# Side-chain swaps in a nanobody designed against an NlpC/P60 protein

Target, an NlpC/P60 domain-containing protein from Alphaproteobacteria: MSHWSARYVGIPFADHGRDQMGCDCYGLVRLVYRHECGILLPDYQGYGSAEEHAEIAALISGAAAGPDWMPCPGDRPFDLVVFRRGRLATHVGVVVAPGVMLHMVEEDCAKVERIAGPWASRCIGSWRHRELAAS

Starting nanobody: DVQLVESGGGLVQPGGSLRLSCAASGDIGTPPKMGWYRQAPGKQRELVATILKVGNANYADSVKGRFTISRDNAKNTVYLQMNSLRPEDTAVYYCNAILIVSPDALPQYWGQGTLVTVSS

Computed backbone of the complex, before any changes:
């Protein structure tokens, strides 16, 4: 009797990783969307410049505001929650239940955690994919 | 080999009901997403409803409250319960499944279509 998120818990952090053997934070989101939603999110691994984090943050923010994503309360499974470090959107998690996310902890592993305390204060928004939204 | 086999179409009066079924056959895993689309004469194919492996469903505005999508993951079968049918629901209804075949490939598979005619 396991929640769908359980299969992802413990996947180790891997910079630029995109699979069960290792993921970064966006890689985990991409893996979940592929396996649970049948949605192939863009793969940004082609960016090899020093600008990659800024571009990924801008692409996540732009994708979240673009035609495929709708702003939302972040209270349904598969909603994305985005967090900042300083001025940049640099971290993303996938909602499992209201107030709870699956996300990749840098230099550790994928975990289910509450969006509370430091995470809540760093949250800059939540977005729902158009294919998962009611109209 | 993956095959989607639809059934349940037919002629029905306005206000009536039909239940469509679509079974995905082959030695496959559980499709992460299945759904129904429809195409009326002279119109583009449009989404009717989708449903994820975990049960989350999404509907076109035109069918909300009247149609219900469901699935049986053990049988790789998706259903569409259509109630309060209207003449504008007349279309060929197509089953769709998305499969995972590789890390970067999510091919869509389509059924042959089943005709639903709503007419008095």
């Amino acid at each position: 009797m396991s929640h769908w998120s359980a299969r992802y818990v413990g996947i180790p952090f891997a910079d630029h990783g995109r699979d069960q053997m290792g993921c970064d934070c966006y890689g985990l989101v991409r893996l979940v969307y592929r396996h649970e939603c049948g949605i192939l999110l863009p793969d940004y691994q082609g960016y090899g410049s020093a600008e990659e984090h800024a571009e990924i943050a801008a692409l996540i923010s732009g994708a979240a505001a673009g035609p495929d994503w709708m702003p939302c309360p972040g209270d349904r499974p598969f909603d994305l929650v985005v967090f900042r470090r300083g001025r940049l959107a640099t971290h993303v998690g996938v909602v499992v239940a209201p107030g709870v996310m699956l996300h990749m902890v840098e230099e550790d592993c994928a975990k289910v955690e509450r969006i509370a305390g430091p995470w809540a204060s760093r949250c800059i928004g939540s977005w729902r994919h158009r294919e998962l939204a009611a109209s | 080999d993956v095959q989607l086999v639809e059934s349940g179409g037919g002629l029905v009066q306005p206000g009536g009901s039909l239940r469509l079924s679509c079974a995905a056959s082959g030695d496959i895993g559980t499709p992460p997403k299945m759904g129904w689309y429809r195409q009326a004469p002279g119109k583009q194919r449009e989404l009717v409803a989708t449903i994820l492996k975990v049960g989350n469903a999404n509907y076109a505005d035109s069918v909300k409250g009247r149609f219900t999508i469901s699935r049986d993951n053990a049988k790789n079968t998706v259903y569409l319960q259509m109630n309060s049918l209207r003449p504008e629901d007349t279309a060929v209804y197509y089953c769709n499944a998305i499969l995972i075949v590789s890390p970067d490939a999510l091919p869509q598979y389509w059924g042959q279509g089943t005709l639903v005619t709503v007419s008095s």

The site combines the target's helical residues, including W4, R34 to C37, E131 and L132, with strand residue F78 and loop residues such as G38 to L40. All structures and binding effects here are computed rather than measured. Numbering is sequential along each chain, not an antibody scheme. Every swap is in the binder, and each mutant is built on and compared with the current lead, initially the starting nanobody, which has no reliably modelled binding position.

## The CDR loops

P32K+S102D+D104T, spanning CDR1 and CDR3, lowers predicted affinity. It trades a rigid proline for lysine and moves an acid along CDR3, but neither version docks convincingly, so contacts offer no explanation.

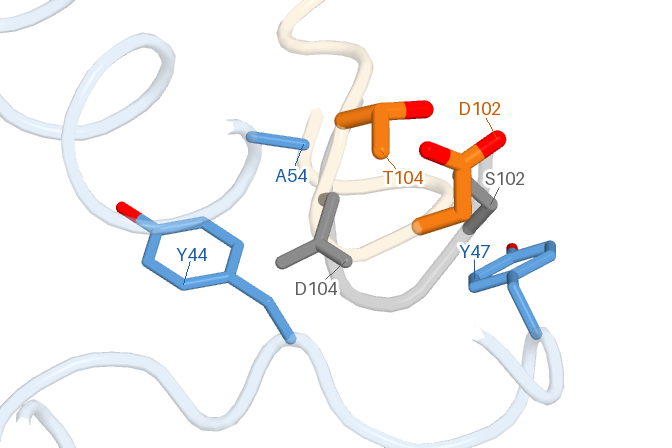
D104T and S102D by target Y44, Y47 and A54, with the old binder overlaid on the new pose (old side chains gray, new orange, target residues blue). The close-ups each come from a single predicted structure, whose polar contacts are dashed; the discussion ignores those that don't recur across predictions.

L52F+P103I+D104S, in CDR2 and CDR3, also underperforms in silico. The added hydrophobic bulk and lost charge leave the binding position unresolved.

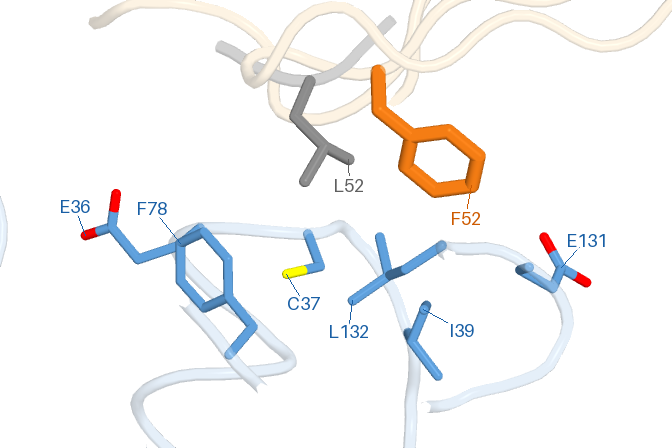
L52F near target C37, F78 and L132.

With P32Q+P103W, predicted affinity falls. Replacing prolines in CDR1 and CDR3 may loosen both loops, though no dependable model shows this. The starting sequence remains the current lead.

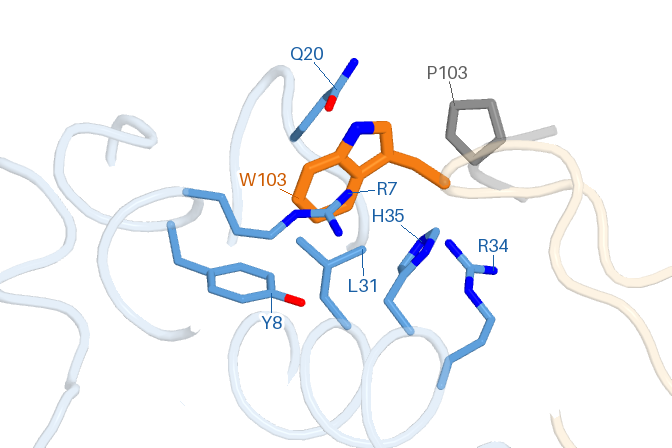
P103W by target Y8, R34 and H35, with the old binder overlaid on the new pose.

## CDR2 and its surroundings

T30I+N56I increases predicted affinity and becomes the current lead. A credible pose emerges, with I56 in CDR2 resting against the target's P77 and F78, while I30 in CDR1 makes no consistent contact. Isoleucine plausibly suits those nonpolar rings better than asparagine, although the two swaps are not tested separately.

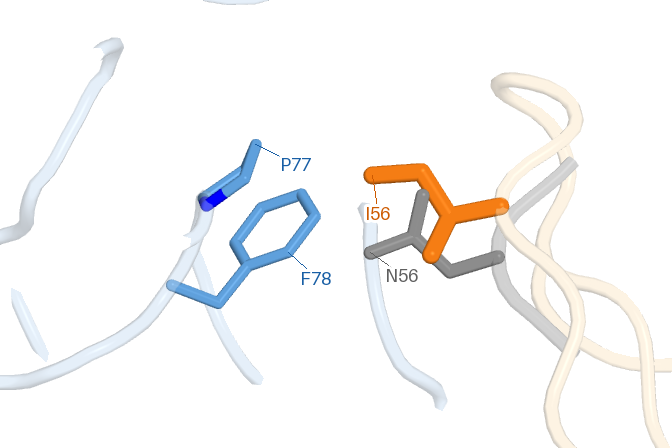
N56I beside target P77 and F78.

Y59M, in CDR2, leaves predicted affinity essentially unchanged and is not kept. The binder's Y59 shares a backbone hydrogen bond with target S135, whereas methionine only grazes it, and binder N58 loses its packing against target A134. These contacts appear dispensable.

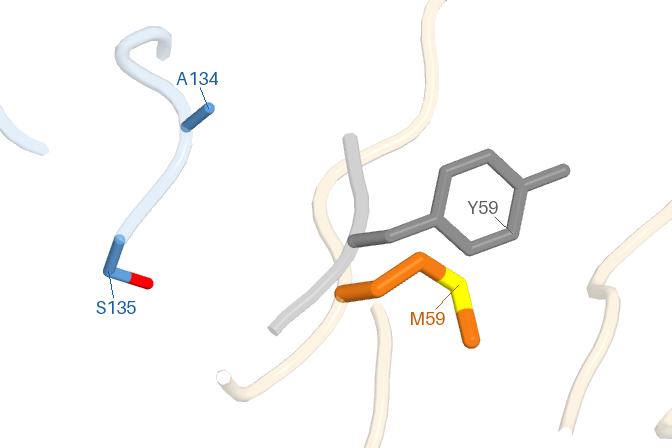
Y59M beside target A134 and S135.

Predicted affinity drops sharply with L52F+I56R+I98L, and the pose becomes unreliable. In the current lead, L52 of CDR2 nestles against target C37, F78 and L132, I56 covers target P77 and F78, and I98 of CDR3 meets target G38. An added ring, a charge or shifted branching could each spoil this nonpolar fit.

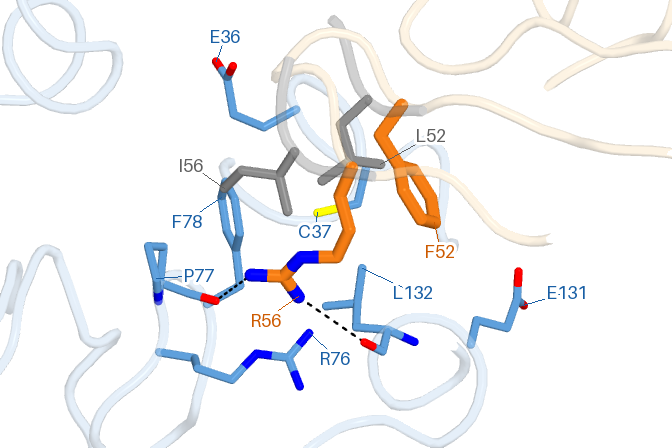
I56R and L52F near target C37, P77, F78 and L132.

## The surfaces around target G38 and F78

L52Y+L106I is predicted to diminish binding. Tyrosine keeps target C37 and L132 but loses F78, while isoleucine in CDR3 keeps target G38 and L40 but loses R34 and I39. Binder I56 also leaves target P77. New contacts from binder P32 to target C37 and binder K53 to target E36 apparently fail to compensate, suggesting that leucine's shape matters at one or both positions.

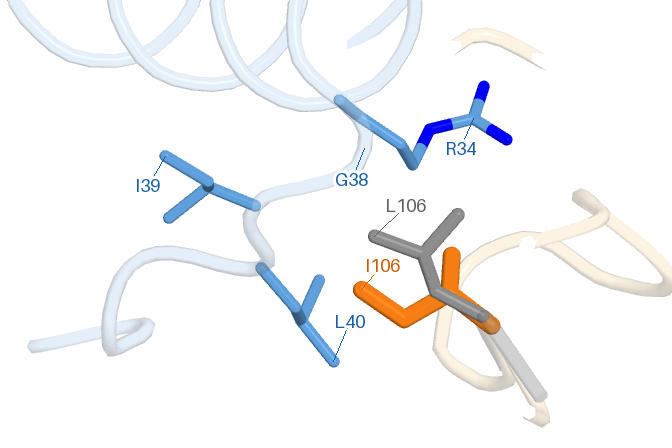
L106I beside target R34, G38, I39 and L40.

Under I56N+V101I, predicted affinity decreases and docking turns uncertain. The binder's V101, in CDR3, has no lasting target contact, whereas I56 covers target P77 and F78. The return to polar asparagine is thus the likelier cause, though it is not isolated.

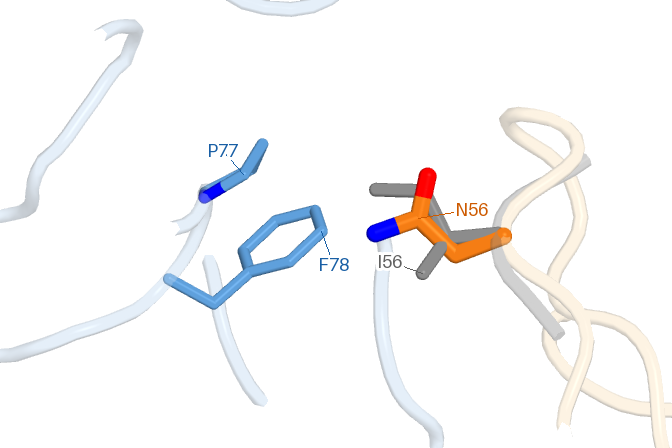
I56N beside target P77 and F78.

The single CDR1 swap K33M underperforms in silico. Lysine forms a salt bridge with target E131, while methionine, similarly long but neutral, merely brushes target C37. The lost charge pair is the natural explanation.

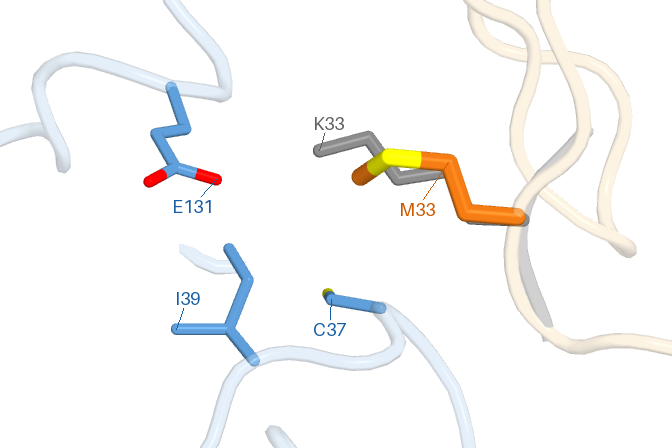
K33M near target C37, I39 and E131.

For P32R+L52I+N58E, predicted affinity is much lower, with no trustworthy pose. In the current lead, P32 lies against target G38 and L52 occupies the nonpolar patch. N58, in CDR2, hydrogen-bonds to target R76 and the L132 backbone and packs against A134. Glutamate lacks asparagine's side-chain hydrogen-bond donor, but any of these swaps could be responsible.

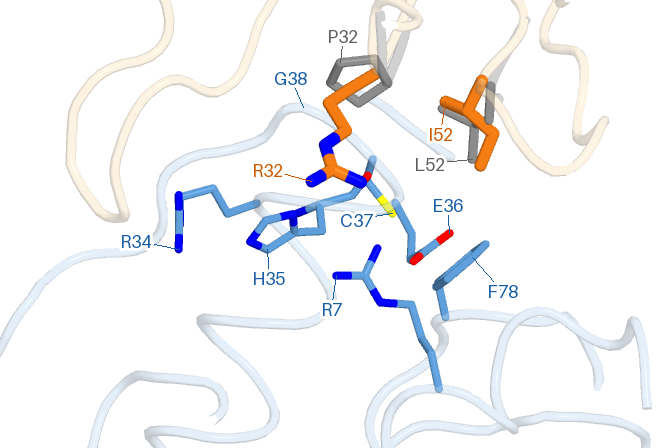
P32R and L52I near target C37, G38 and F78, with the mutant overlaid on the earlier design's pose.

## The CDR3 and CDR2 flanks

Y59R+L106W is predicted to diminish binding greatly, and no clear pose survives. Since position 59 tolerates methionine despite losing its bond to target S135, suspicion falls on tryptophan, perhaps too bulky for leucine's place against target R34 and G38 to L40. The arginine may also contribute.

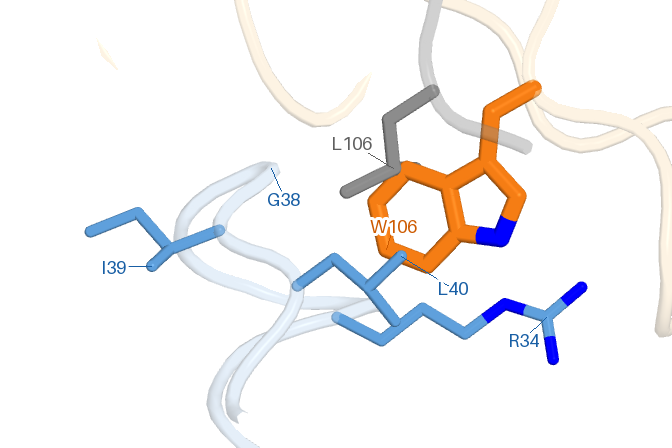
L106W beside target R34, G38, I39 and L40.

D104F alone, in CDR3, makes predicted affinity fall steeply and unsettles the pose. Aspartate only skims target L40, so its contacts do not explain a loss this large. An exposed polar residue may be needed here, or its charge may matter near target R30.

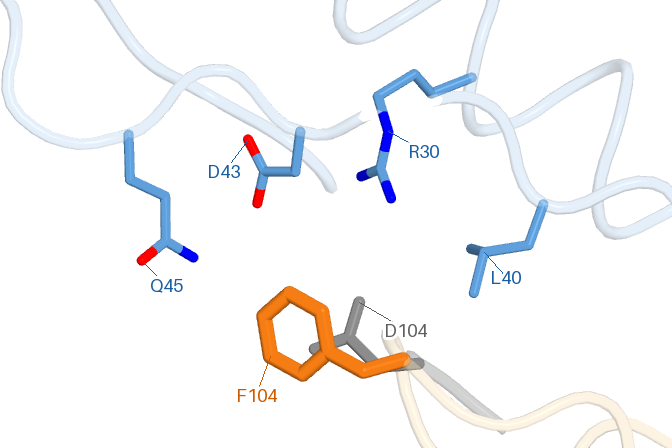
D104F near target R30, L40 and D43.

Predicted affinity is far lower for the CDR2 pair K53Y+Y59K, which cannot be placed with confidence. The binder's K53 hydrogen-bonds to the backbone of target H35, despite lying near the like-charged R7. Tyrosine removes that repulsion but may sacrifice the bond, and the effect of lysine at 59, by target S135, cannot be separated out.

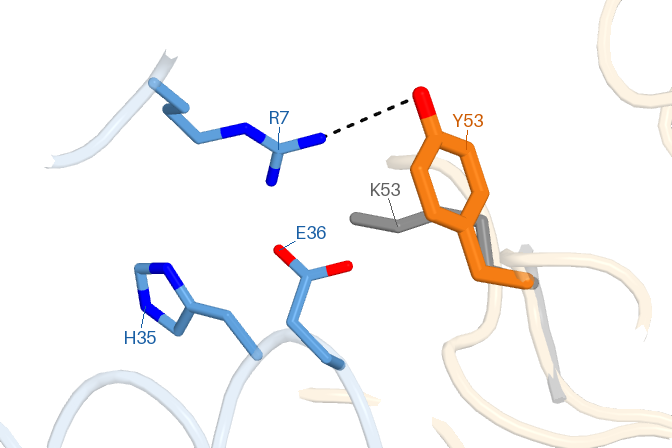
K53Y near target R7, H35 and E36.

With I56H+L106T, predicted affinity decreases and the binding position is again in doubt. Both swaps make a hydrophobic contact more polar, probably weakening the packing on target P77 and F78, on target R34 and G38 to L40, or both.

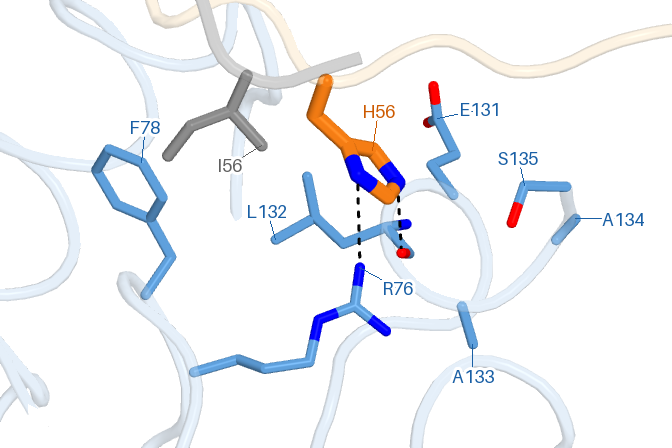
I56H near target R76, F78 and L132.

## Contacts with the target's polar and charged residues

K33R is predicted to boost binding and becomes the current lead. Arginine preserves the salt bridge with target E131 and adds a hydrogen bond to the backbone of target G38. Its broad guanidinium group can serve several partners, and the contrast with methionine suggests that this position needs positive charge.

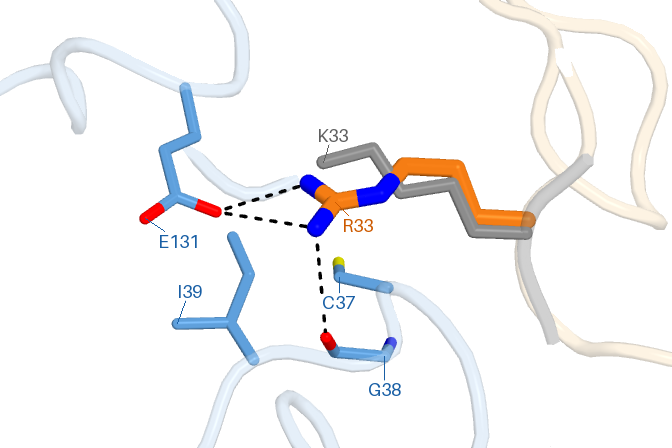
K33R near target G38, I39 and E131.

V54S+L99I+P103R outperforms the current lead in silico and replaces it. In CDR2, serine retains valine's contact with target W4 but gives up F78. Position 99, in CDR3, has no steady contact before or after. Proline at 103 only brushes target R34 and L40, whereas arginine packs against target D19, an acid that may suit its charge, although no salt bridge appears. Binder D104 meanwhile comes near the like-charged target D43. No single swap can be credited.

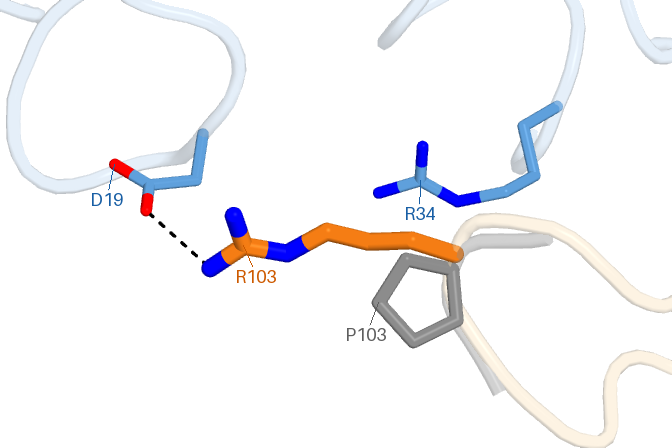
P103R near target D19 and R34.

## What the target wants from a binder

The best design carries T30I+K33R+V54S+N56I+L99I+P103R: DVQLVESGGGLVQPGGSLRLSCAASGDIGIPPRMGWYRQAPGKQRELVATILKSGIANYADSVKGRFTISRDNAKNTVYLQMNSLRPEDTAVYYCNAIIIVSRDALPQYWGQGTLVTVSS

Its predicted affinity is far higher than the starting nanobody's, though the modelled interface is only moderately certain. In this model, binder R33 keeps its salt bridge but not the bond to target G38, and binder D104 forms a salt bridge with target R30.

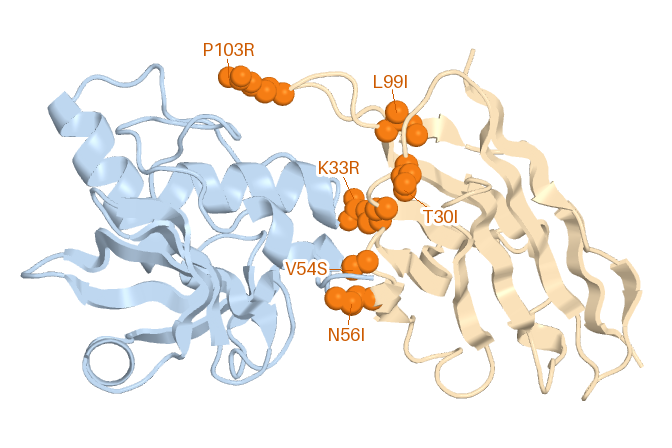
The final complex, with the target pale blue, the binder pale orange and side chains that differ from the start as orange spheres.

The predictions favor aliphatic side chains on two target patches. Binder L52 and I56 cover the surface formed by target C37, P77, F78 and L132, while binder L106, supported by I98, I100 and P32, covers target R34, H35 and G38 to L40.

Around these patches, they favor a positive residue at binder position 33, preferably arginine, facing target E131, and aspartate at 104 near target R30. Binder K53 and N58 supply hydrogen bonds to the target backbone at H35 and L132, and R103 is a plausible partner for target D19. Binder position 59 tolerates methionine.

The clearest swaps to avoid are those that neutralize position 33 or put phenylalanine at 104. On the weaker evidence of combined swaps, the predictions also disfavor polar residues at 56, replacements for K53, and aromatic or β-branched substitutes for the leucines at 52 and 106.